# Fitting a nanobody to the sheet of CyaY

The surface this nanobody covered was mostly β-sheet, with a few loop and helix residues around its rim. It belongs to CyaY, an iron-sulfur cluster assembly protein from Gammaproteobacteria.

Target sequence: MNEAEFLAEAEATLLALEDAIDECEGALDFESSSGILTIDCEDTDTQVIVSRQLAMQQIWVAAKSGGFHCQWDDGQWRCTTTGESLHELLNRVLTEQSDGPITL

Starting nanobody: EVQLVESGGGLVQAGGSLRLSCAASGSTVSEDQVGWYRQAPGKQRVVVASISSGGEIAYSNSVKGRFTISRDNAKNTVYLQMNSLKPEDTAVYYCWLFNSSARSYWGQGTQVTVSS

A model of the two together, with the target as the first chain:
Amino acid sequence: MNEAEFLAEAEATLLALEDAIDECEGALDFESSSGILTIDCEDTDTQVIVSRQLAMQQIWVAAKSGGFHCQWDDGQWRCTTTGESLHELLNRVLTEQSDGPITL
Amino acid sequence: EVQLVESGGGLVQAGGSLRLSCAASGSTVSEDQVGWYRQAPGKQRVVVASISSGGEIAYSNSVKGRFTISRDNAKNTVYLQMNSLKPEDTAVYYCWLFNSSARSYWGQGTQVTVSS
Repeated sequence: MNEAEFLAEAEATLLALEDAIDECEGALDFESSSGILTIDCEDTDTQVIVSRQLAMQQIWVAAKSGGFHCQWDDGQWRCTTTGESLHELLNRVLTEQSDGPITL
Repeated sequence: EVQLVESGGGLVQAGGSLRLSCAASGSTVSEDQVGWYRQAPGKQRVVVASISSGGEIAYSNSVKGRFTISRDNAKNTVYLQMNSLKPEDTAVYYCWLFNSSARSYWGQGTQVTVSS
């Protein structure tokens, strides 16, 4: 994946996540700035940070349980340490940081 | 209360060097995810360098090979060594961290100006 392709896929992914978070009003809120998506977990007053890391061509996730790095793998973002898709990872960490299940 | 205080910015000629410092209180930088961001006039804030909680380091392509992020756990301080500075590196530089309580924090920023 070249730099332009990475930026396009990562930006599309972050925008799609923002749209999904809007559907979770009351449980989640967000703030977005230049490739950094800050997700506020309202129930616990904690955050999950999703950021693009151009130099690594990865999407990084900072959550209470740890830091995770997702790489583009055959049409999706996949966590390099857990094997989860980005959506599986986010649903898990957001659910862990909320009073109920979160599905994006 | 977590606080981040940046220092070390200033005016420097192209080709020169600066070392930025970010002194943290209320959190332990050795356990945190930390980074440096910058914002040029009229531009969005973008990542420059970061260290994950597992110790993995990343740089933006524009600074790779010229900048070095590090941390000193005894001083609870994060550094950005900036070498071979260019006018396009002119920006306000912000320290950032994400701590074990799953909260993120920003410093106040320190101005770096690189003259040609």

Numbering runs sequentially along each chain, without an antibody scheme. All structures and binding effects here are computed estimates that experiments would have to confirm.

At the start, the nanobody's third binding loop, CDR3, lay along the target's Asp45 to Ile49. Its Ala102 paired backbones with Gln47, and its Arg103 formed a salt bridge with Asp45. Framework residues covered the target's Ser34 and Ile36. In each round, a script made substitutions in the template, the best design so far.

## CDR3 and the Gln47 strand

Round 1 changed serine 100 to aspartate in CDR3, which was predicted to be harmless but no help. Both residues only grazed the target's Lys64, so the new negative charge apparently found no useful partner. The template kept serine.

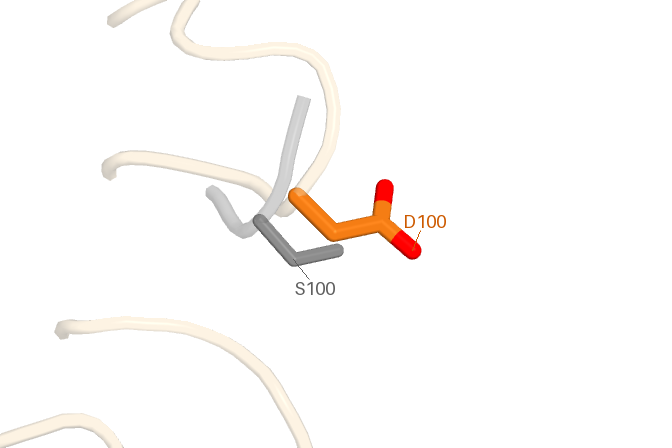
Serine 100 to aspartate, with the old side chain gray and the new one orange; target residues, blue in the close-ups, are too distant to appear here. The close-ups each come from a single predicted structure, whose polar contacts are dashed; only those that persist from model to model count as bonds in the text.

Round 2 took serine 104 to tyrosine, also in CDR3, and predicted affinity fell steeply. The serine had hydrogen-bonded to the target's Gln47 and rested against Ile49. With tyrosine, the nanobody could not be placed reliably, suggesting too little room for a ring.

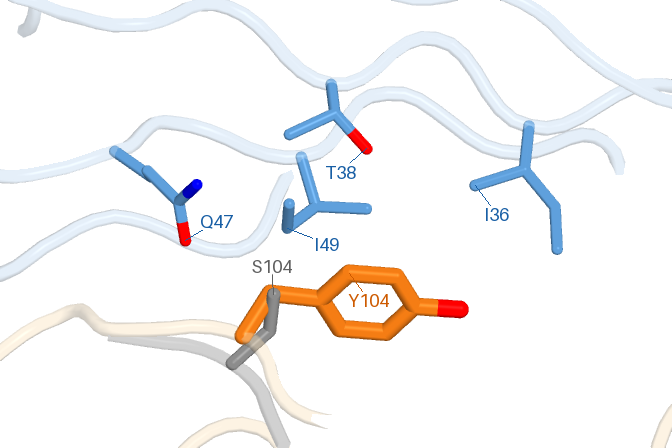
Serine 104 to tyrosine, near the target's Ile36, Thr38, Gln47 and Ile49.

## The middle of the sheet

In round 3, glutamine 33 to phenylalanine in CDR1 was predicted to be helpful. Glutamine had skimmed the target's Ala62, Ala63, Gly66 and Gly67, whereas phenylalanine settled against Trp60 and Ala62. An aromatic ring probably suited this nonpolar patch better than a polar amide. The variant became the template.

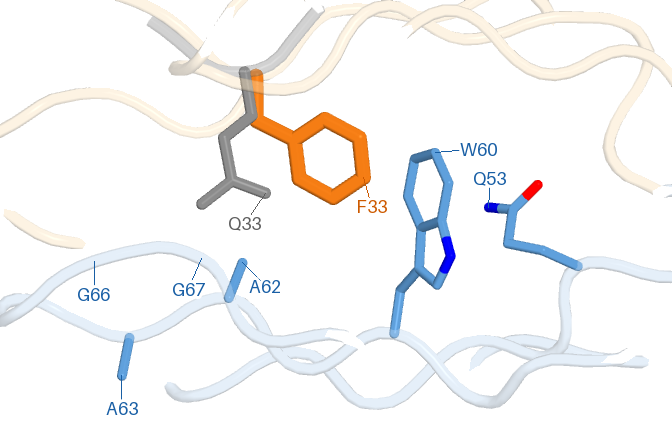
Glutamine 33 to phenylalanine, with the target's Trp60, Ala62, Ala63 and Gly67.

Round 4 paired phenylalanine 98 to leucine with serine 104 to histidine, both in CDR3, and predicted affinity dropped sharply. Phe98 had nestled among the target's Gln47, Ile49, Ala62 and Ala63, while Ser104 bonded to Gln47. No trustworthy binding arrangement emerged, and this round could not divide the blame.

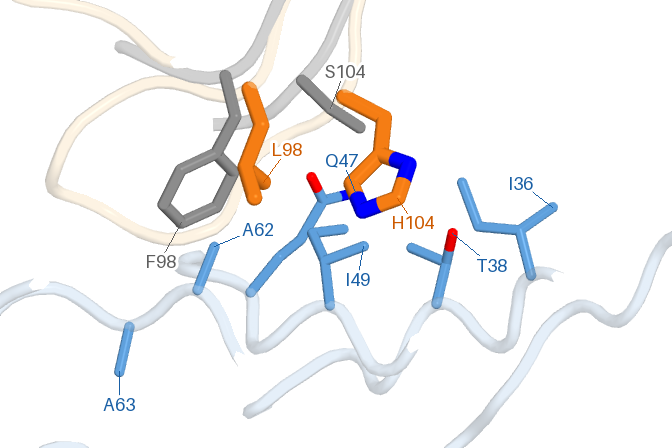
Phenylalanine 98 to leucine and serine 104 to histidine, overlaid on the earlier pose near the target's Gln47, Ile49 and Ala62.

## CDR2 near Gly67

With serine 53 to alanine in CDR2, round 5 raised predicted affinity. Serine had brushed the target's Gly67, alanine made no lasting contact, and the framework's Gln44 let go of the target's Ser34. These contacts did not explain the gain. Ala53 joined Phe33 in the template.

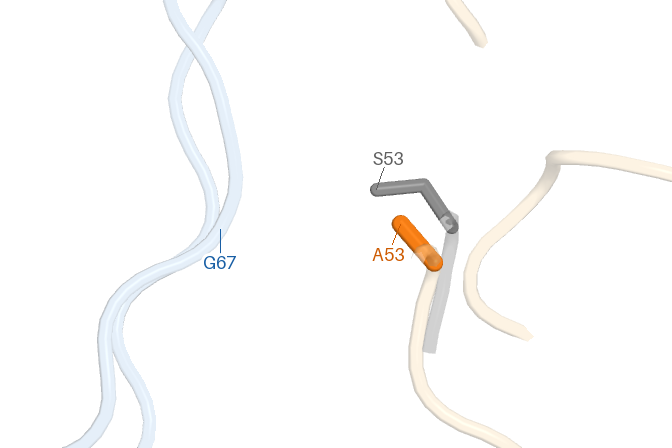
Serine 53 to alanine, beside the target's Gly67.

Round 6 changed that alanine 53 to asparagine, which was predicted to be very harmful. Neither residue held on to the target, and some framework contacts were even gained. The cause may have lain in the loop's own shape, but the contacts left it open.

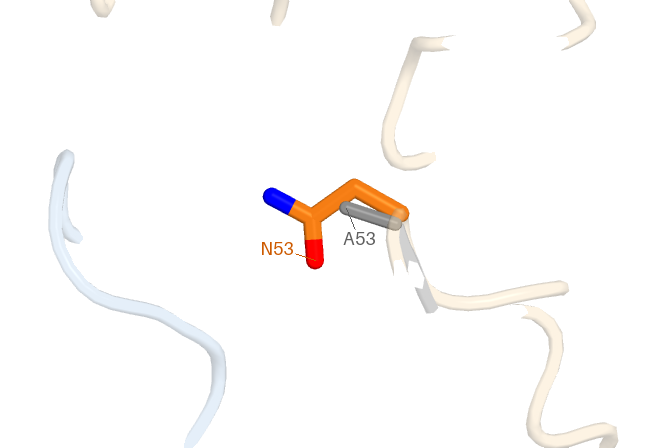
Alanine 53 to asparagine, with the old binder overlaid on the new pose and no target residue near enough to draw.

## Around Ile49 and Lys64

Round 7 tried phenylalanine 98 to tryptophan, and predicted affinity plunged. Where phenylalanine had fitted between the target's Ile49 and Ala62, tryptophan left the complex without a dependable position. Its double ring was plausibly too large.

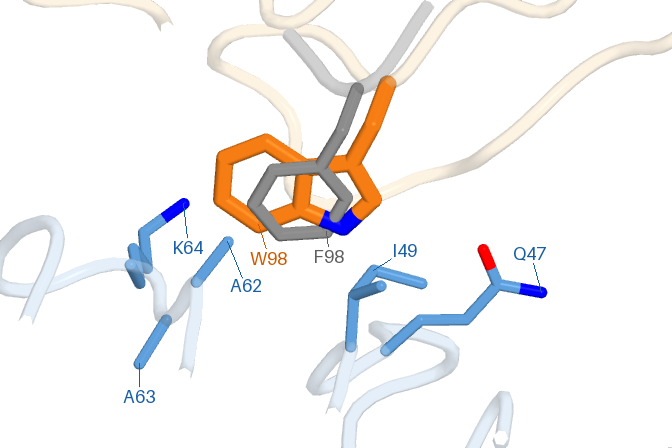
Phenylalanine 98 to tryptophan, among the target's Gln47, Ile49, Ala62 and Ala63.

Round 8 combined tyrosine 59 to asparagine in CDR2 with serine 101 to histidine in CDR3, and was predicted to be harmful. Light touches on the target's Ala55 and Lys64, respectively, disappeared. The nanobody's Glu56 also came off the target's His69, and its Asn61 lost a hydrogen bond to Glu3. Either substitution could have been responsible.

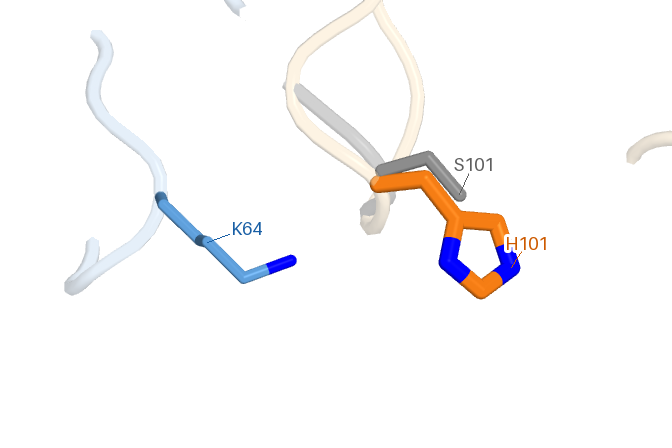
Serine 101 to histidine, near the target's Lys64.

In round 9, tryptophan 96 to tyrosine and serine 104 to threonine, both in CDR3, brought a large fall in predicted affinity. Trp96 had leaned on the target's Ile49, and Ser104 had bonded to Gln47. Although both substitutions were chemically conservative, the variant had no reliable placement.

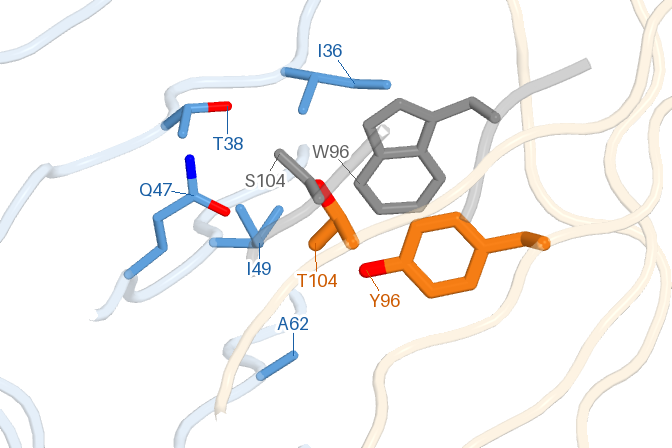
Tryptophan 96 to tyrosine and serine 104 to threonine, near the target's Ile36, Gln47 and Ile49.

Round 10 changed serine 100 to isoleucine and serine 101 to alanine, a pair predicted to be strongly harmful. These CDR3 positions stayed at the fringe, near the target's Lys64 and Thr46. Farther off, the framework's Arg45 lost its backbone hydrogen bond to the target's Ser34, and Trp106 left Ile36. Removing both hydroxyls may have unsettled the loop.

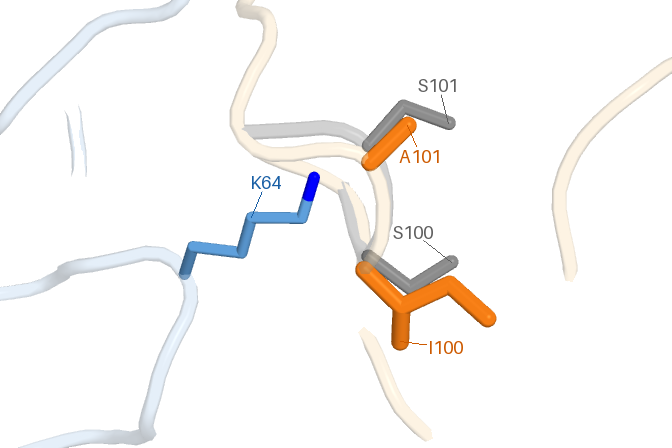
Serine 100 to isoleucine and serine 101 to alanine, near the target's Lys64.

Tryptophan 96 to asparagine and phenylalanine 98 to methionine came together in round 11, and predicted affinity fell heavily. Both rings had covered the target's Ile49. Without them no convincing complex formed, perhaps because a small amide and a flexible chain could not cover the same nonpolar surface.

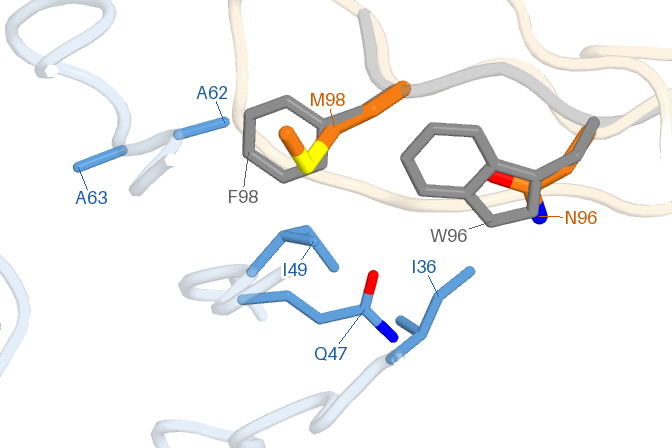
Tryptophan 96 to asparagine and phenylalanine 98 to methionine, overlaid on the earlier pose near the target's Ile36, Ile49 and Ala62.

Round 12 made two substitutions, phenylalanine 98 to histidine and serine 104 to arginine, which were predicted to be severely harmful. Both original residues had engaged the target's Gln47, and the variant's position was uncertain. A more polar ring, a much longer side chain, or both might have been at fault.

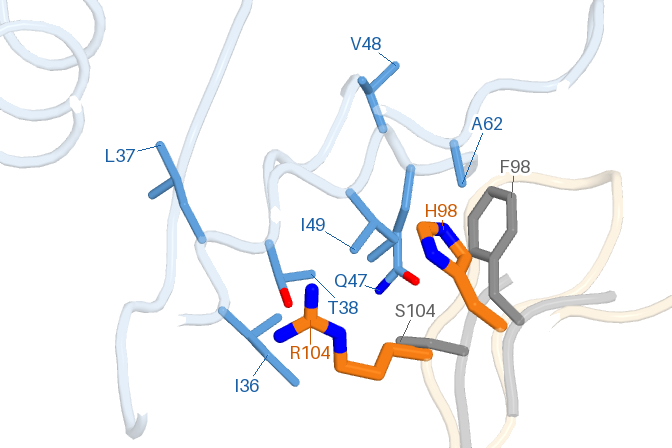
Phenylalanine 98 to histidine and serine 104 to arginine, overlaid on the earlier pose near the target's Thr38, Gln47 and Ile49.

For phenylalanine 98 to tyrosine in round 13, predicted affinity fell. Tyrosine kept the same packing partners and added a hydrogen bond to the backbone of the target's Gln47, but the nanobody's Glu56 lost its hold on His69. Accommodating the hydroxyl may have cost more than the bond repaid.

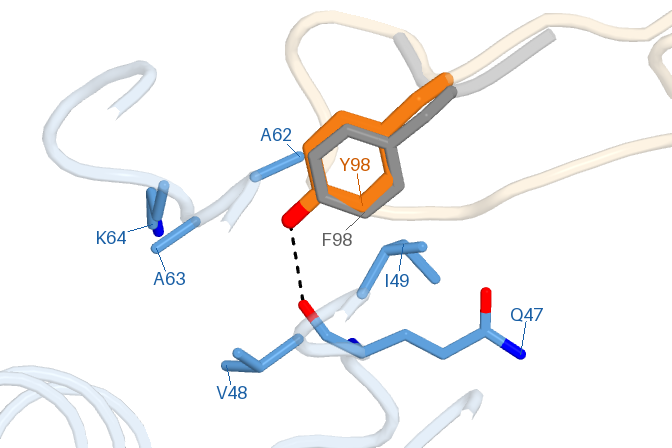
Phenylalanine 98 to tyrosine, among the target's Gln47, Ile49, Ala62 and Ala63.

## Across the sheet to Trp60 and His69

Round 14 joined alanine 58 to glycine in CDR2 with tryptophan 96 to tyrosine, and predicted affinity dropped a long way. Ala58 had sat against the target's Met56 and Trp60, while glycine merely brushed Ala55. Tyr96 scarcely reached the target's Ile49, and the Glu56 contacts with His69 vanished. Both substitutions removed nonpolar surface, so either may have loosened the fit.

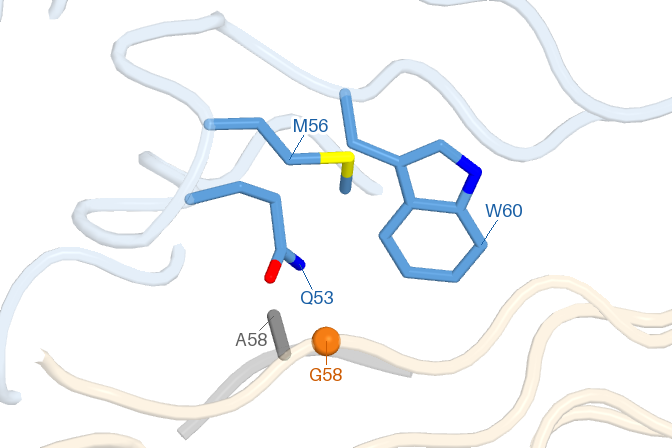
Alanine 58 to glycine, near the target's Gln53, Met56 and Trp60.

Round 15 tested phenylalanine 98 to leucine alone, and it was predicted to be highly harmful. Leucine kept the target's Ala63 but lost Gln47, Ile49 and Ala62, and the whole nanobody shifted. Hydrophobicity without the flat ring seemed insufficient, which could also account for round 4.

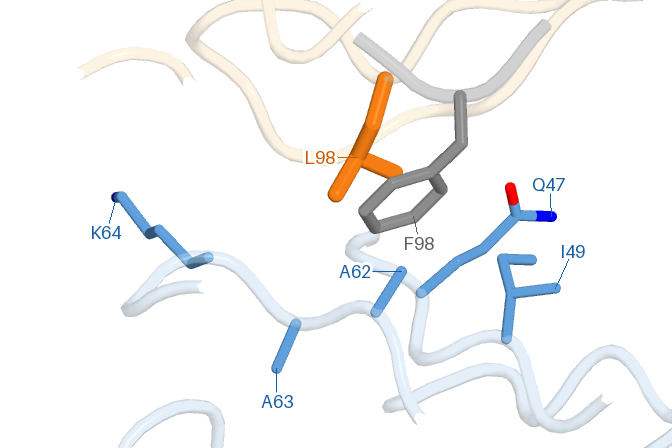
Phenylalanine 98 to leucine, with the target's Gln47, Ile49, Ala62 and Ala63.

In round 16, serine 52 to methionine and glycine 54 to aspartate, both in CDR2, were together predicted to be helpful. Ser52 had only grazed the target's Trp60 and His69, but methionine lay against both and against Gly67. Gly54 had made no stable contact, whereas aspartate hydrogen-bonded to His69 as the nanobody's Glu56 lost its own bond there. Longer nonpolar reach and a well-placed carboxylate could each have contributed. Both entered the template.

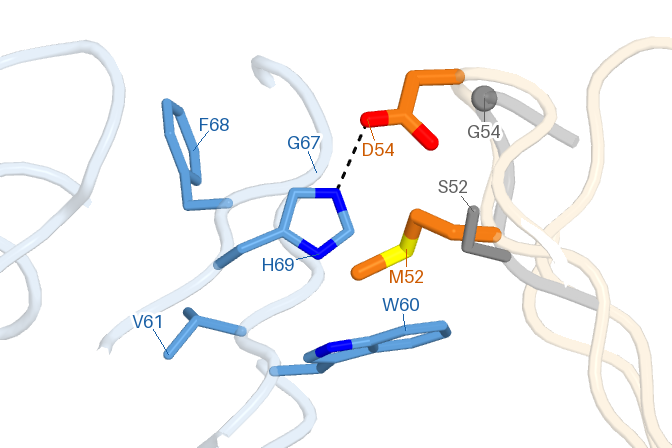
Serine 52 to methionine and glycine 54 to aspartate, with the target's Trp60, Gly67 and His69.

Round 17 changed serine 50 to proline in CDR2, and predicted affinity declined. Proline pressed on the target's Trp60, which serine had hardly reached, but the nanobody's Phe33 lost the target's Ser51 and its Tyr37 lost Ser34. Proline lacks a backbone NH and may have distorted its strand. Ser50 stayed.

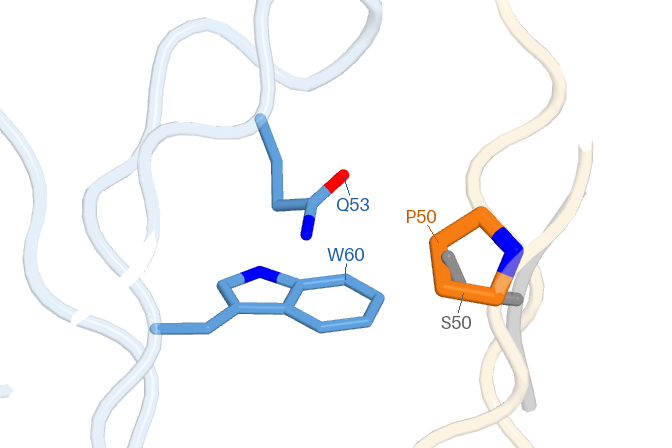
Serine 50 to proline, near the target's Gln53 and Trp60.

## The whole interface

The best design came from round 16 and carried Phe33, Met52, Ala53 and Asp54. Its predicted affinity was far above that of the starting nanobody, and its interface was modelled with confidence.

Final nanobody: EVQLVESGGGLVQAGGSLRLSCAASGSTVSEDFVGWYRQAPGKQRVVVASIMADGEIAYSNSVKGRFTISRDNAKNTVYLQMNSLKPEDTAVYYCWLFNSSARSYWGQGTQVTVSS

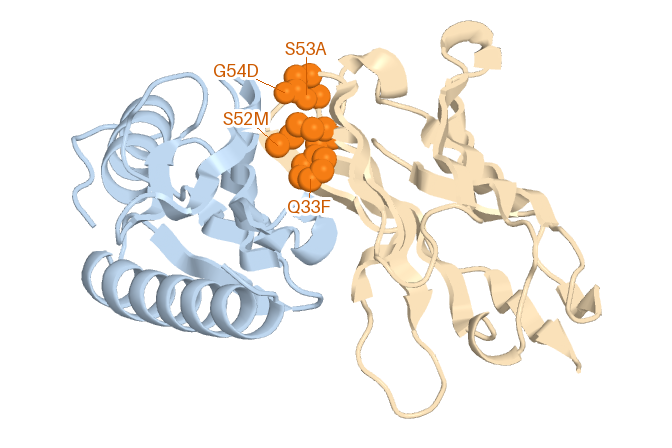
The final complex, with the target pale blue, the binder pale orange and the side chains that differ from the start as orange spheres.

On the target's Gln47 and Ile49 side, the predictions favored keeping CDR3 intact. Binder position 98 preferred phenylalanine to leucine, tyrosine or tryptophan. Small, polar Ser104 and broad, aromatic Trp96 outperformed every variant that replaced them, although most of those carried a second substitution. Ala102, Arg103 and the framework's Tyr37, Arg45 and Trp106 also carried contacts but were never varied.

Around the target's Trp60, the predictions favored nonpolar cover: an aromatic ring at binder position 33, with Ala58 retained. Methionine at 52 and aspartate at 54 were favored as a pair reaching His69, and position 53 did best as alanine.

The predictions argued against bulk at binder position 104, asparagine at 53, proline at 50, and making both 100 and 101 nonpolar. They favored a new contact only when the rest of the interface largely held.